Reading a series of minibinder variants against a bacterial IS200/IS605 family transposase

The starting design is an 85-residue minibinder that rests its third and fourth helices against a bacterial IS200/IS605 family transposase. All structures here are computed, so every effect on binding is a prediction rather than a measurement.

Target sequence: MTTYTQILYHIVFGTQHHYGCLDLDRHDALCAYIAGILKNHNCIPYKLGGYTDHIHILASLHPSIPLSDLVKDIKLASSSWIKKDKVFPSFSGWQDGYGAFTCSWSVKSEVEEYIARQAEHHRRQSFRQEYMAFLQRAGVDFDDNRFDESFVDERESGR

Starting binder: SEEEERQKREMQARMEELAKRAGATDDEAEKIRINAEMARVMAEYQRRNPGADMAVTYAELSELLSPYLSDEQIFVVIMGDGELQ

Predicted complex (target, then binder):
Amino acid sequence: MTTYTQILYHIVFGTQHHYGCLDLDRHDALCAYIAGILKNHNCIPYKLGGYTDHIHILASLHPSIPLSDLVKDIKLASSSWIKKDKVFPSFSGWQDGYGAFTCSWSVKSEVEEYIARQAEHHRRQSFRQEYMAFLQRAGVDFDDNRFDESFVDERESGR
Amino acid sequence: SEEEERQKREMQARMEELAKRAGATDDEAEKIRINAEMARVMAEYQRRNPGADMAVTYAELSELLSPYLSDEQIFVVIMGDGELQ
Repeated sequence: MTTYTQILYHIVFGTQHHYGCLDLDRHDALCAYIAGILKNHNCIPYKLGGYTDHIHILASLHPSIPLSDLVKDIKLASSSWIKKDKVFPSFSGWQDGYGAFTCSWSVKSEVEEYIARQAEHHRRQSFRQEYMAFLQRAGVDFDDNRFDESFVDERESGR
Repeated sequence: SEEEERQKREMQARMEELAKRAGATDDEAEKIRINAEMARVMAEYQRRNPGADMAVTYAELSELLSPYLSDEQIFVVIMGDGELQ
């Protein structure tokens, strides 16, 4: 093989309305399931984690699978598994859409550690605040109203 | 198939045995050897079962090993980090 690639994706998405339905005692089983989906698609999972209302994935993708197809399959397959096996009784689905950000190999370990410590980070910072910060740092334009409509917490109404 | 299920059960039994041993020792060299053996067991299973649904496989292992290993240790085993060998 003469093609050389090293492209890391940091993928983030939350539960429908960002409900906190992903009980932490079963969260690792969900991450394991998603890692297996990545493996089934010949992708390489480096780290998975998250909190009660969202998932973080650090992975490299096989060149033949489009990012949107991978995320769609992750959401469909994991949703079906959660409902069939009653993994999270309050789960109603994933949010529409996702965030995806580049990660250089030189900071891979730092991103892995960040993903490993999600419960610690979210003692003081909401997923809304975290996700907004990622979008801003990545230079992604977004409509504040449309962004906030995806969250159950209506704190954004005081803007 | 029956053969695929038999191979999964054999892999799971071996993984659980190894996890119990890893949890029972405080010898770091022994833990490293056990982790390397777990990686070999997984690699052999995947090689013999190229059609296996790894999502189901990894989720089942996460639940099976949780009484014996920390979440971080389980994550390392499931992701198949080969440098543990």

On binder helix 3, M54, A55, Y58 and A59 lie along the target helix carrying A32, Y33, G36 and K39. At either end of this row, binder D53 hydrogen bonds to target N40 and binder E63 forms a salt bridge with target R26. Helix 4 sets D71 by target D28, F75 on target Y46, K47 and L48, and M79 on target A35 and P45.

1. V56K replaces a helix 3 valine that only grazes target Y33. The predicted effect on binding is strongly detrimental. The variant has no reliable pose, so there are no new contacts to explain the loss. The starting design remains the running best.

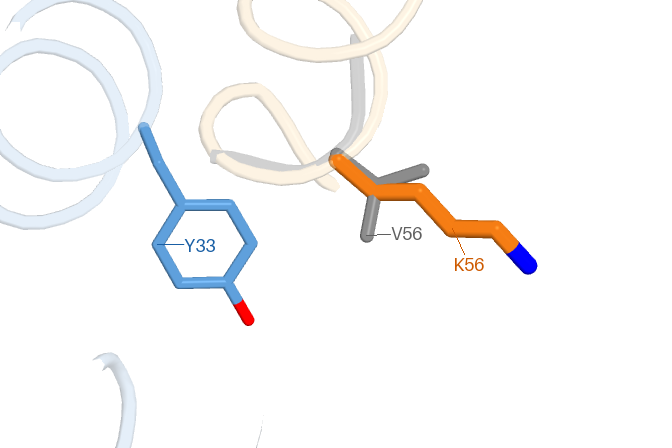
V56K beside target Y33, with the old side chain gray, the new one orange and target residues blue. Dashes in these pictures mark polar contacts in a single prediction; the text goes by what most predictions agree on, which may be fewer bonds.

2. A55K changes the neighboring alanine, which nestles against target Y33, G36 and I37. The computed verdict is strongly detrimental. No convincing complex emerges. A glycine lets another helix approach very closely, so the spot over target G36 probably has no room for lysine.

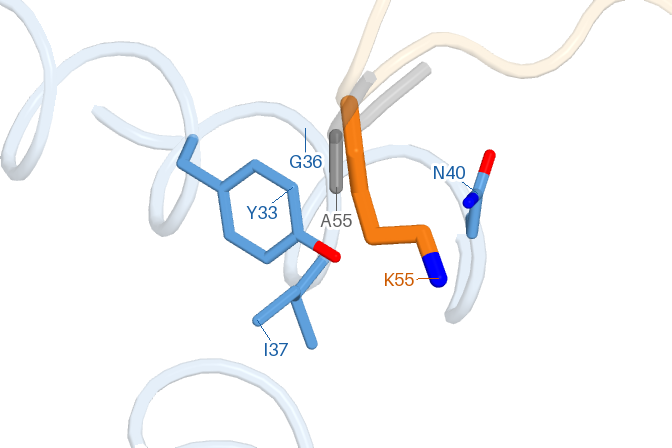
A55K with target Y33, G36, I37 and N40.

3. D71L swaps a helix 4 aspartate that sits against target D28. This variant is predicted to bind far more strongly and becomes the running best. Leucine keeps the contact with D28, so the likely gain is relief from having two negative charges side by side.

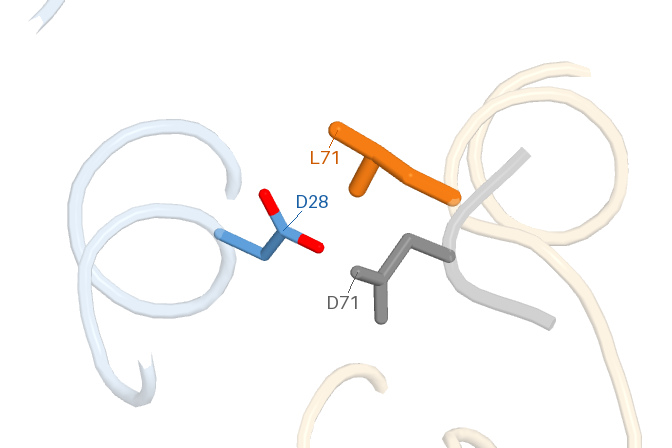
D71L next to target D28.

4. D53T alters the loop residue that hydrogen bonds to target N40, and L71Y alters the leucine on target D28. Their modelled effect is strongly detrimental. Tyrosine touches target D28 and C31, and binder E72 gains a salt bridge to target K47. However, threonine makes no lasting contact, binder M54 loses its backbone hydrogen bond to N40, and binder A55 leaves target I37. Loosening around the start of helix 3 may be the cost, though the two mutations cannot be separated.

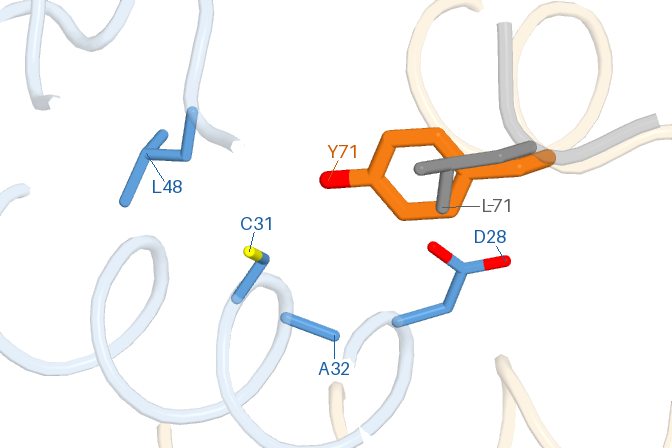
L71Y among target D28, C31, A32 and L48.

5. S62R replaces a helix 3 serine in light contact with target D28, A29 and A32. The predicted verdict is strongly detrimental. The binder cannot be placed with confidence. Arginine could in principle pair with D28, but it is probably too large for this gap between helices.

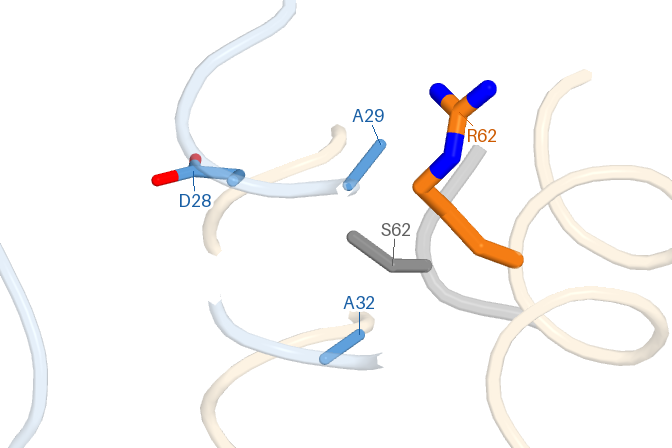
S62R facing target D28, A29 and A32.

6. D81Y changes a binder loop residue with no consistent target contact. The variant is expected to bind much more weakly than the running best. Tyrosine hydrogen bonds to target K39 and lies against K39, I44 and P45. These added contacts look helpful and do not explain the result.

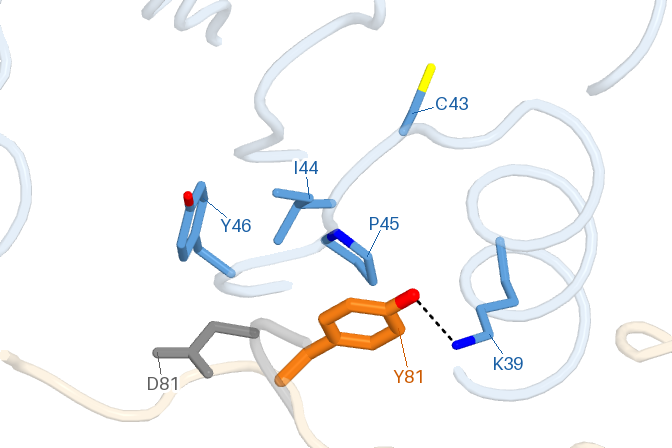
D81Y near target K39, I44 and P45.

7. A55F returns to the alanine on target Y33, G36 and I37. Its computed effect on binding is strongly detrimental. As with lysine, no dependable pose results. Since a charged chain and a hydrophobic ring both fare badly, size is the likely problem.

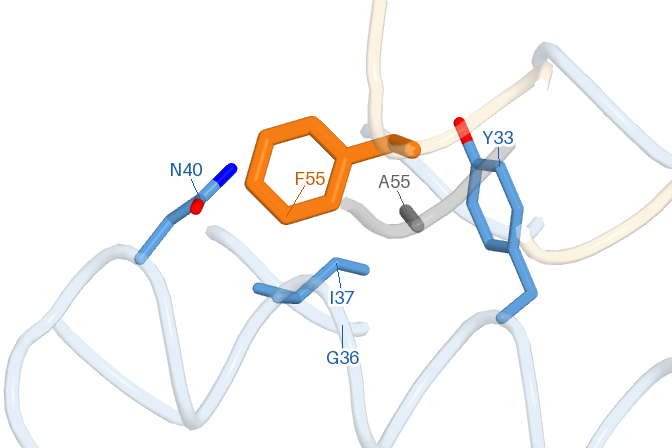
A55F with target Y33, G36, I37 and N40.

8. V56M and S62I change two lightly engaged helix 3 residues, the valine by target Y33 and the serine by target D28, A29 and A32. The modelled verdict is detrimental. Methionine rests on target Y33 and W81 and isoleucine on A32, while binder E63 loses its packing against A29. Isoleucine may crowd its neighbor, but either mutation could be responsible.

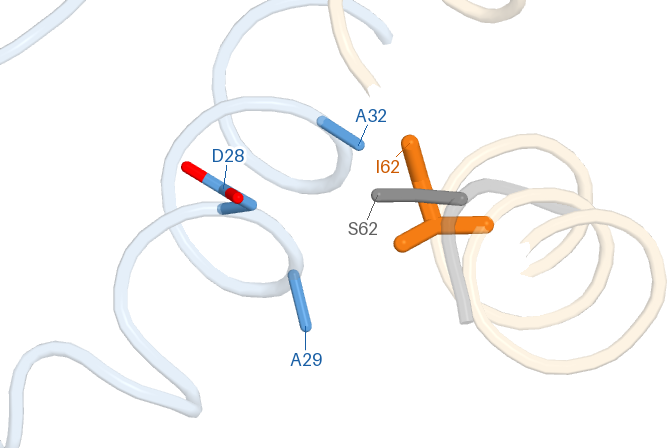
S62I opposite target D28, A29 and A32.

9. D53E and M54S replace two residues that hydrogen bond to target N40, the methionine doing so through its backbone while also covering target G36 and K39. This variant is predicted to be a much weaker binder than the running best. Glutamate finds no steady partner and serine only brushes G36 and N40, although binder M79 gains a backbone hydrogen bond to K39. The lost bonds and packing plausibly outweigh that addition.

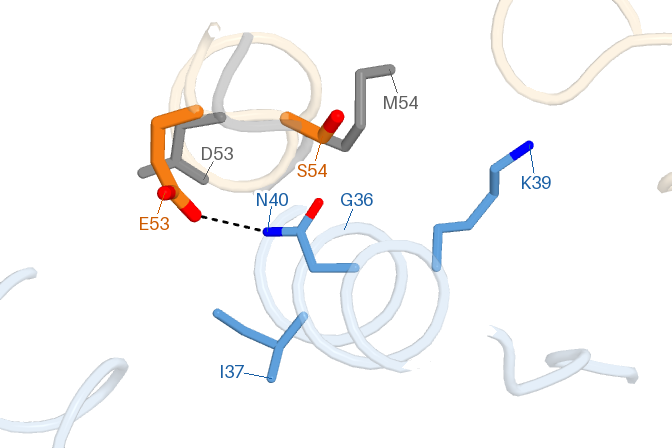
M54S and D53E with target G36, I37, K39 and N40.

10. E72Y replaces a helix 4 glutamate that just reaches target K47. The predicted effect is detrimental. Tyrosine makes equally marginal contact, so packing says little here. Losing a negative charge near the lysine is a possible cause.

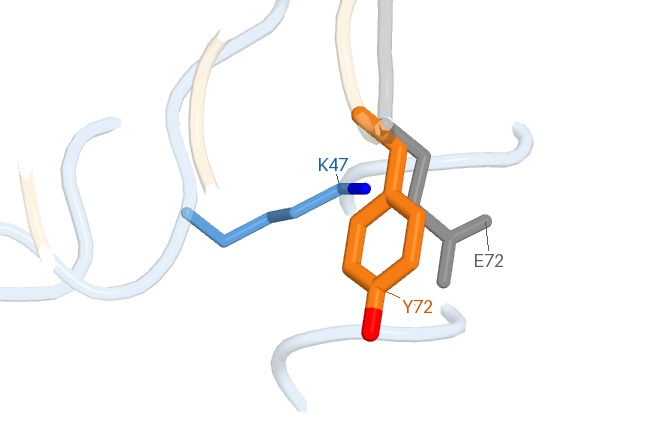
E72Y beside target K47.

11. V56K comes up again, now on the D71L background, where the valine still grazes target Y33. The computed verdict is beneficial, and the running best now carries both mutations. Lysine lies on target W81 and forms a salt bridge with target D85, using both its hydrocarbon stem and its charged tip. Binder Y58 and the backbone of binder I78 gain hydrogen bonds to target K39, and binder A59 meets target A29. Meanwhile both bonds to target N40 go, as does binder M54's contact with target G36. Only D71L distinguishes this from design 1, so removing the repulsion may permit a seating in which lysine is useful.

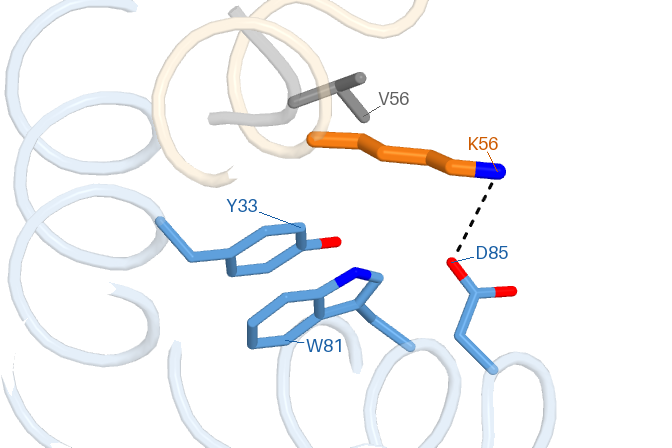
V56K with target Y33, W81 and D85.

12. A55K and V77I change the alanine on target Y33, G36 and I37 and a helix 4 valine with no regular target contact. The variant is modelled as a far weaker binder than the running best. It yields no trustworthy pose. Design 2 makes lysine the likelier cause, while V77I is not tested alone.

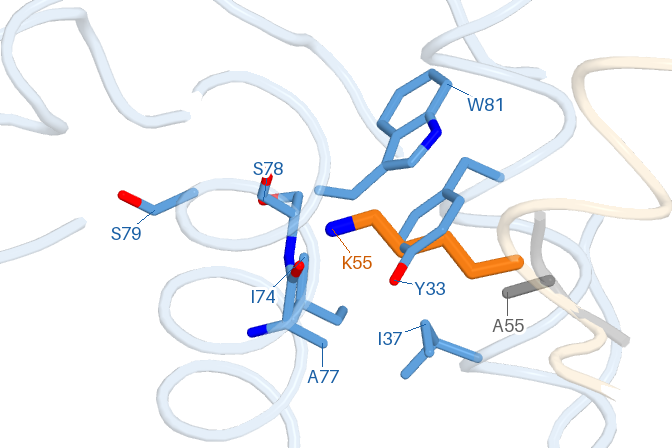
A55K laid onto the earlier design's pose, near target Y33, I37 and W81.

13. Y58H replaces the helix 3 tyrosine that covers target G36 and K39 and hydrogen bonds to the latter. The expected effect on binding is strongly detrimental. No well-defined pose is found. Histidine is shorter and more polar, and probably cannot supply the same reach and packing surface.

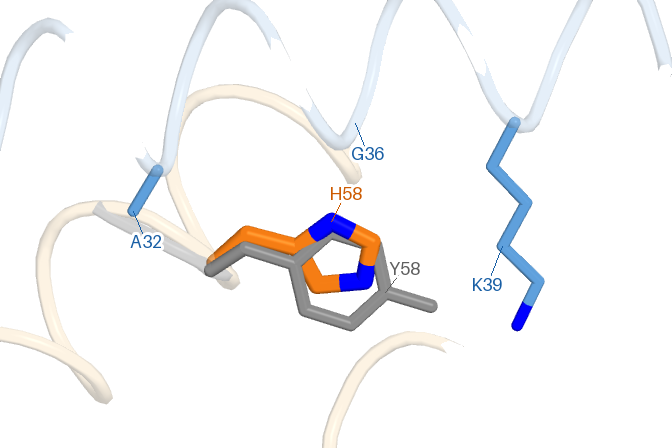
Y58H laid onto the earlier design's pose, with target A32, G36 and K39.

14. S62V changes the serine skimming target D28, A29 and A32, and F75I changes the helix 4 phenylalanine now resting on target C31, A35 and L48. The predicted verdict is beneficial, so both join the running best. Valine packs against all three of the serine's neighbors, isoleucine only brushes target A35, P45 and L48, and binder A59 loses contact with target Y33. Valine may fill a gap too tight for isoleucine or arginine, but the gain belongs to the pair.

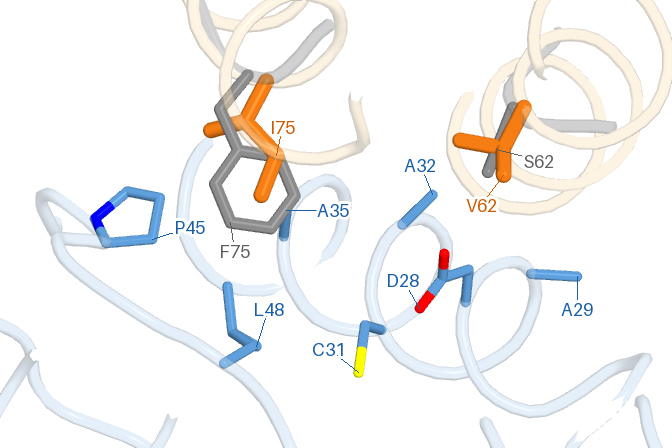
F75I and S62V with target D28, A29, C31, A32, A35, P45 and L48.

15. L84P alters a loop residue near the binder's C terminus that has no stable contact with the target. Predicted binding is about the same as for the running best, and the mutation is not kept. Proline makes no stable contact either, which fits a position outside the interface.

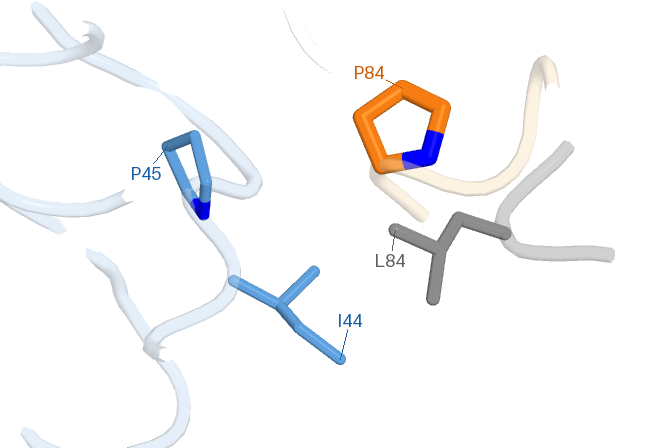
L84P, with the old binder laid onto the new pose, and target I44 and P45.

16. A55V and Y58Q replace the alanine on target Y33 and G36 and the tyrosine that touches target A32 and G36 and bonds to target K39. Their computed effect is strongly detrimental. The binder's placement becomes uncertain. Added bulk at 55 and loss of the ring at 58 could each contribute, in line with the single mutations at those positions.

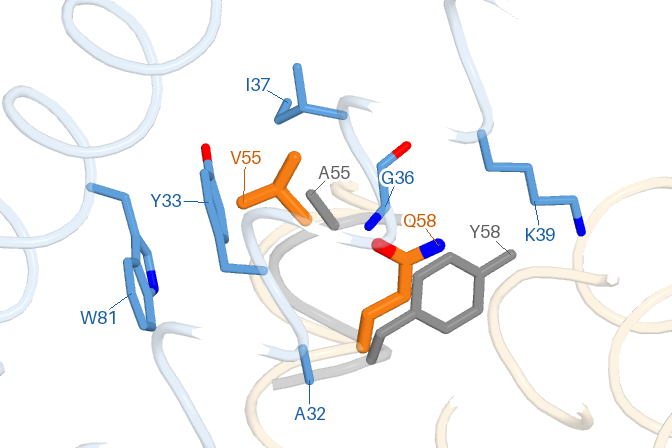
A55V and Y58Q laid onto the earlier design's pose, with target A32, Y33, G36 and K39.

17. A59I changes a helix 3 alanine on target A29 and W81, and I75E changes the isoleucine lightly touching target A35, P45 and L48. The modelled verdict is detrimental. The pose shifts, with the new isoleucine on target A32, Y33 and W81 and the glutamate in a salt bridge with target K47. Binder D53 and M54 regain contacts, but binder K56 loses target W81 and D85, and binder Y58 loses its hydrogen bond to target K39. Either extra bulk or the new charge pair could be drawing the binder out of its previous seat.

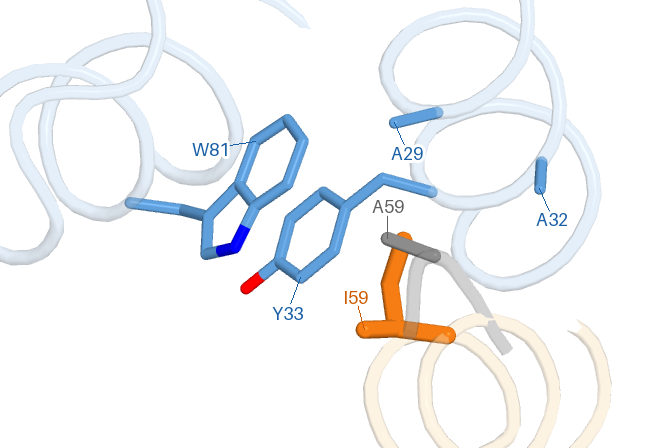
A59I among target A29, A32, Y33 and W81.

The best overall is design 14, which carries V56K, S62V, D71L and F75I. It has a confidently modelled interface and is predicted to bind far better than the start.

Final binder: SEEEERQKREMQARMEELAKRAGATDDEAEKIRINAEMARVMAEYQRRNPGADMAKTYAELVELLSPYLSLEQIIVVIMGDGELQ

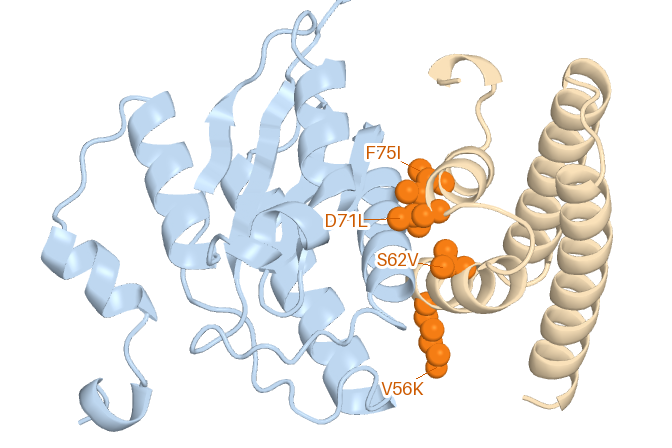
The whole final complex, with the target pale blue, the binder pale orange and side chains that differ from the start as orange spheres.

Against this target, the predictions favor a binder whose helix 3 fits closely along the target helix running from D28 to K39. That means alanine at binder position 55, over target G36, and tyrosine at 58 to pack and reach target K39. On the evidence of paired mutations, it also means a small residue at 59 and a compact one such as valine at 62. On helix 4, leucine is preferred to an acid at 71, opposite target D28. Binder M79 and the backbone of I78 engage target K39, and position 75 need not be aromatic, at least alongside V62.

Around that core, the favored design matches charges: binder E63 with target R26, binder E72 with target K47 and, once L71 is present, binder K56 with target D85. The predictions argue against bulk at binder position 55, arginine at 62, histidine at 58, and tyrosine at 72 or 81, even where a mutation adds contacts.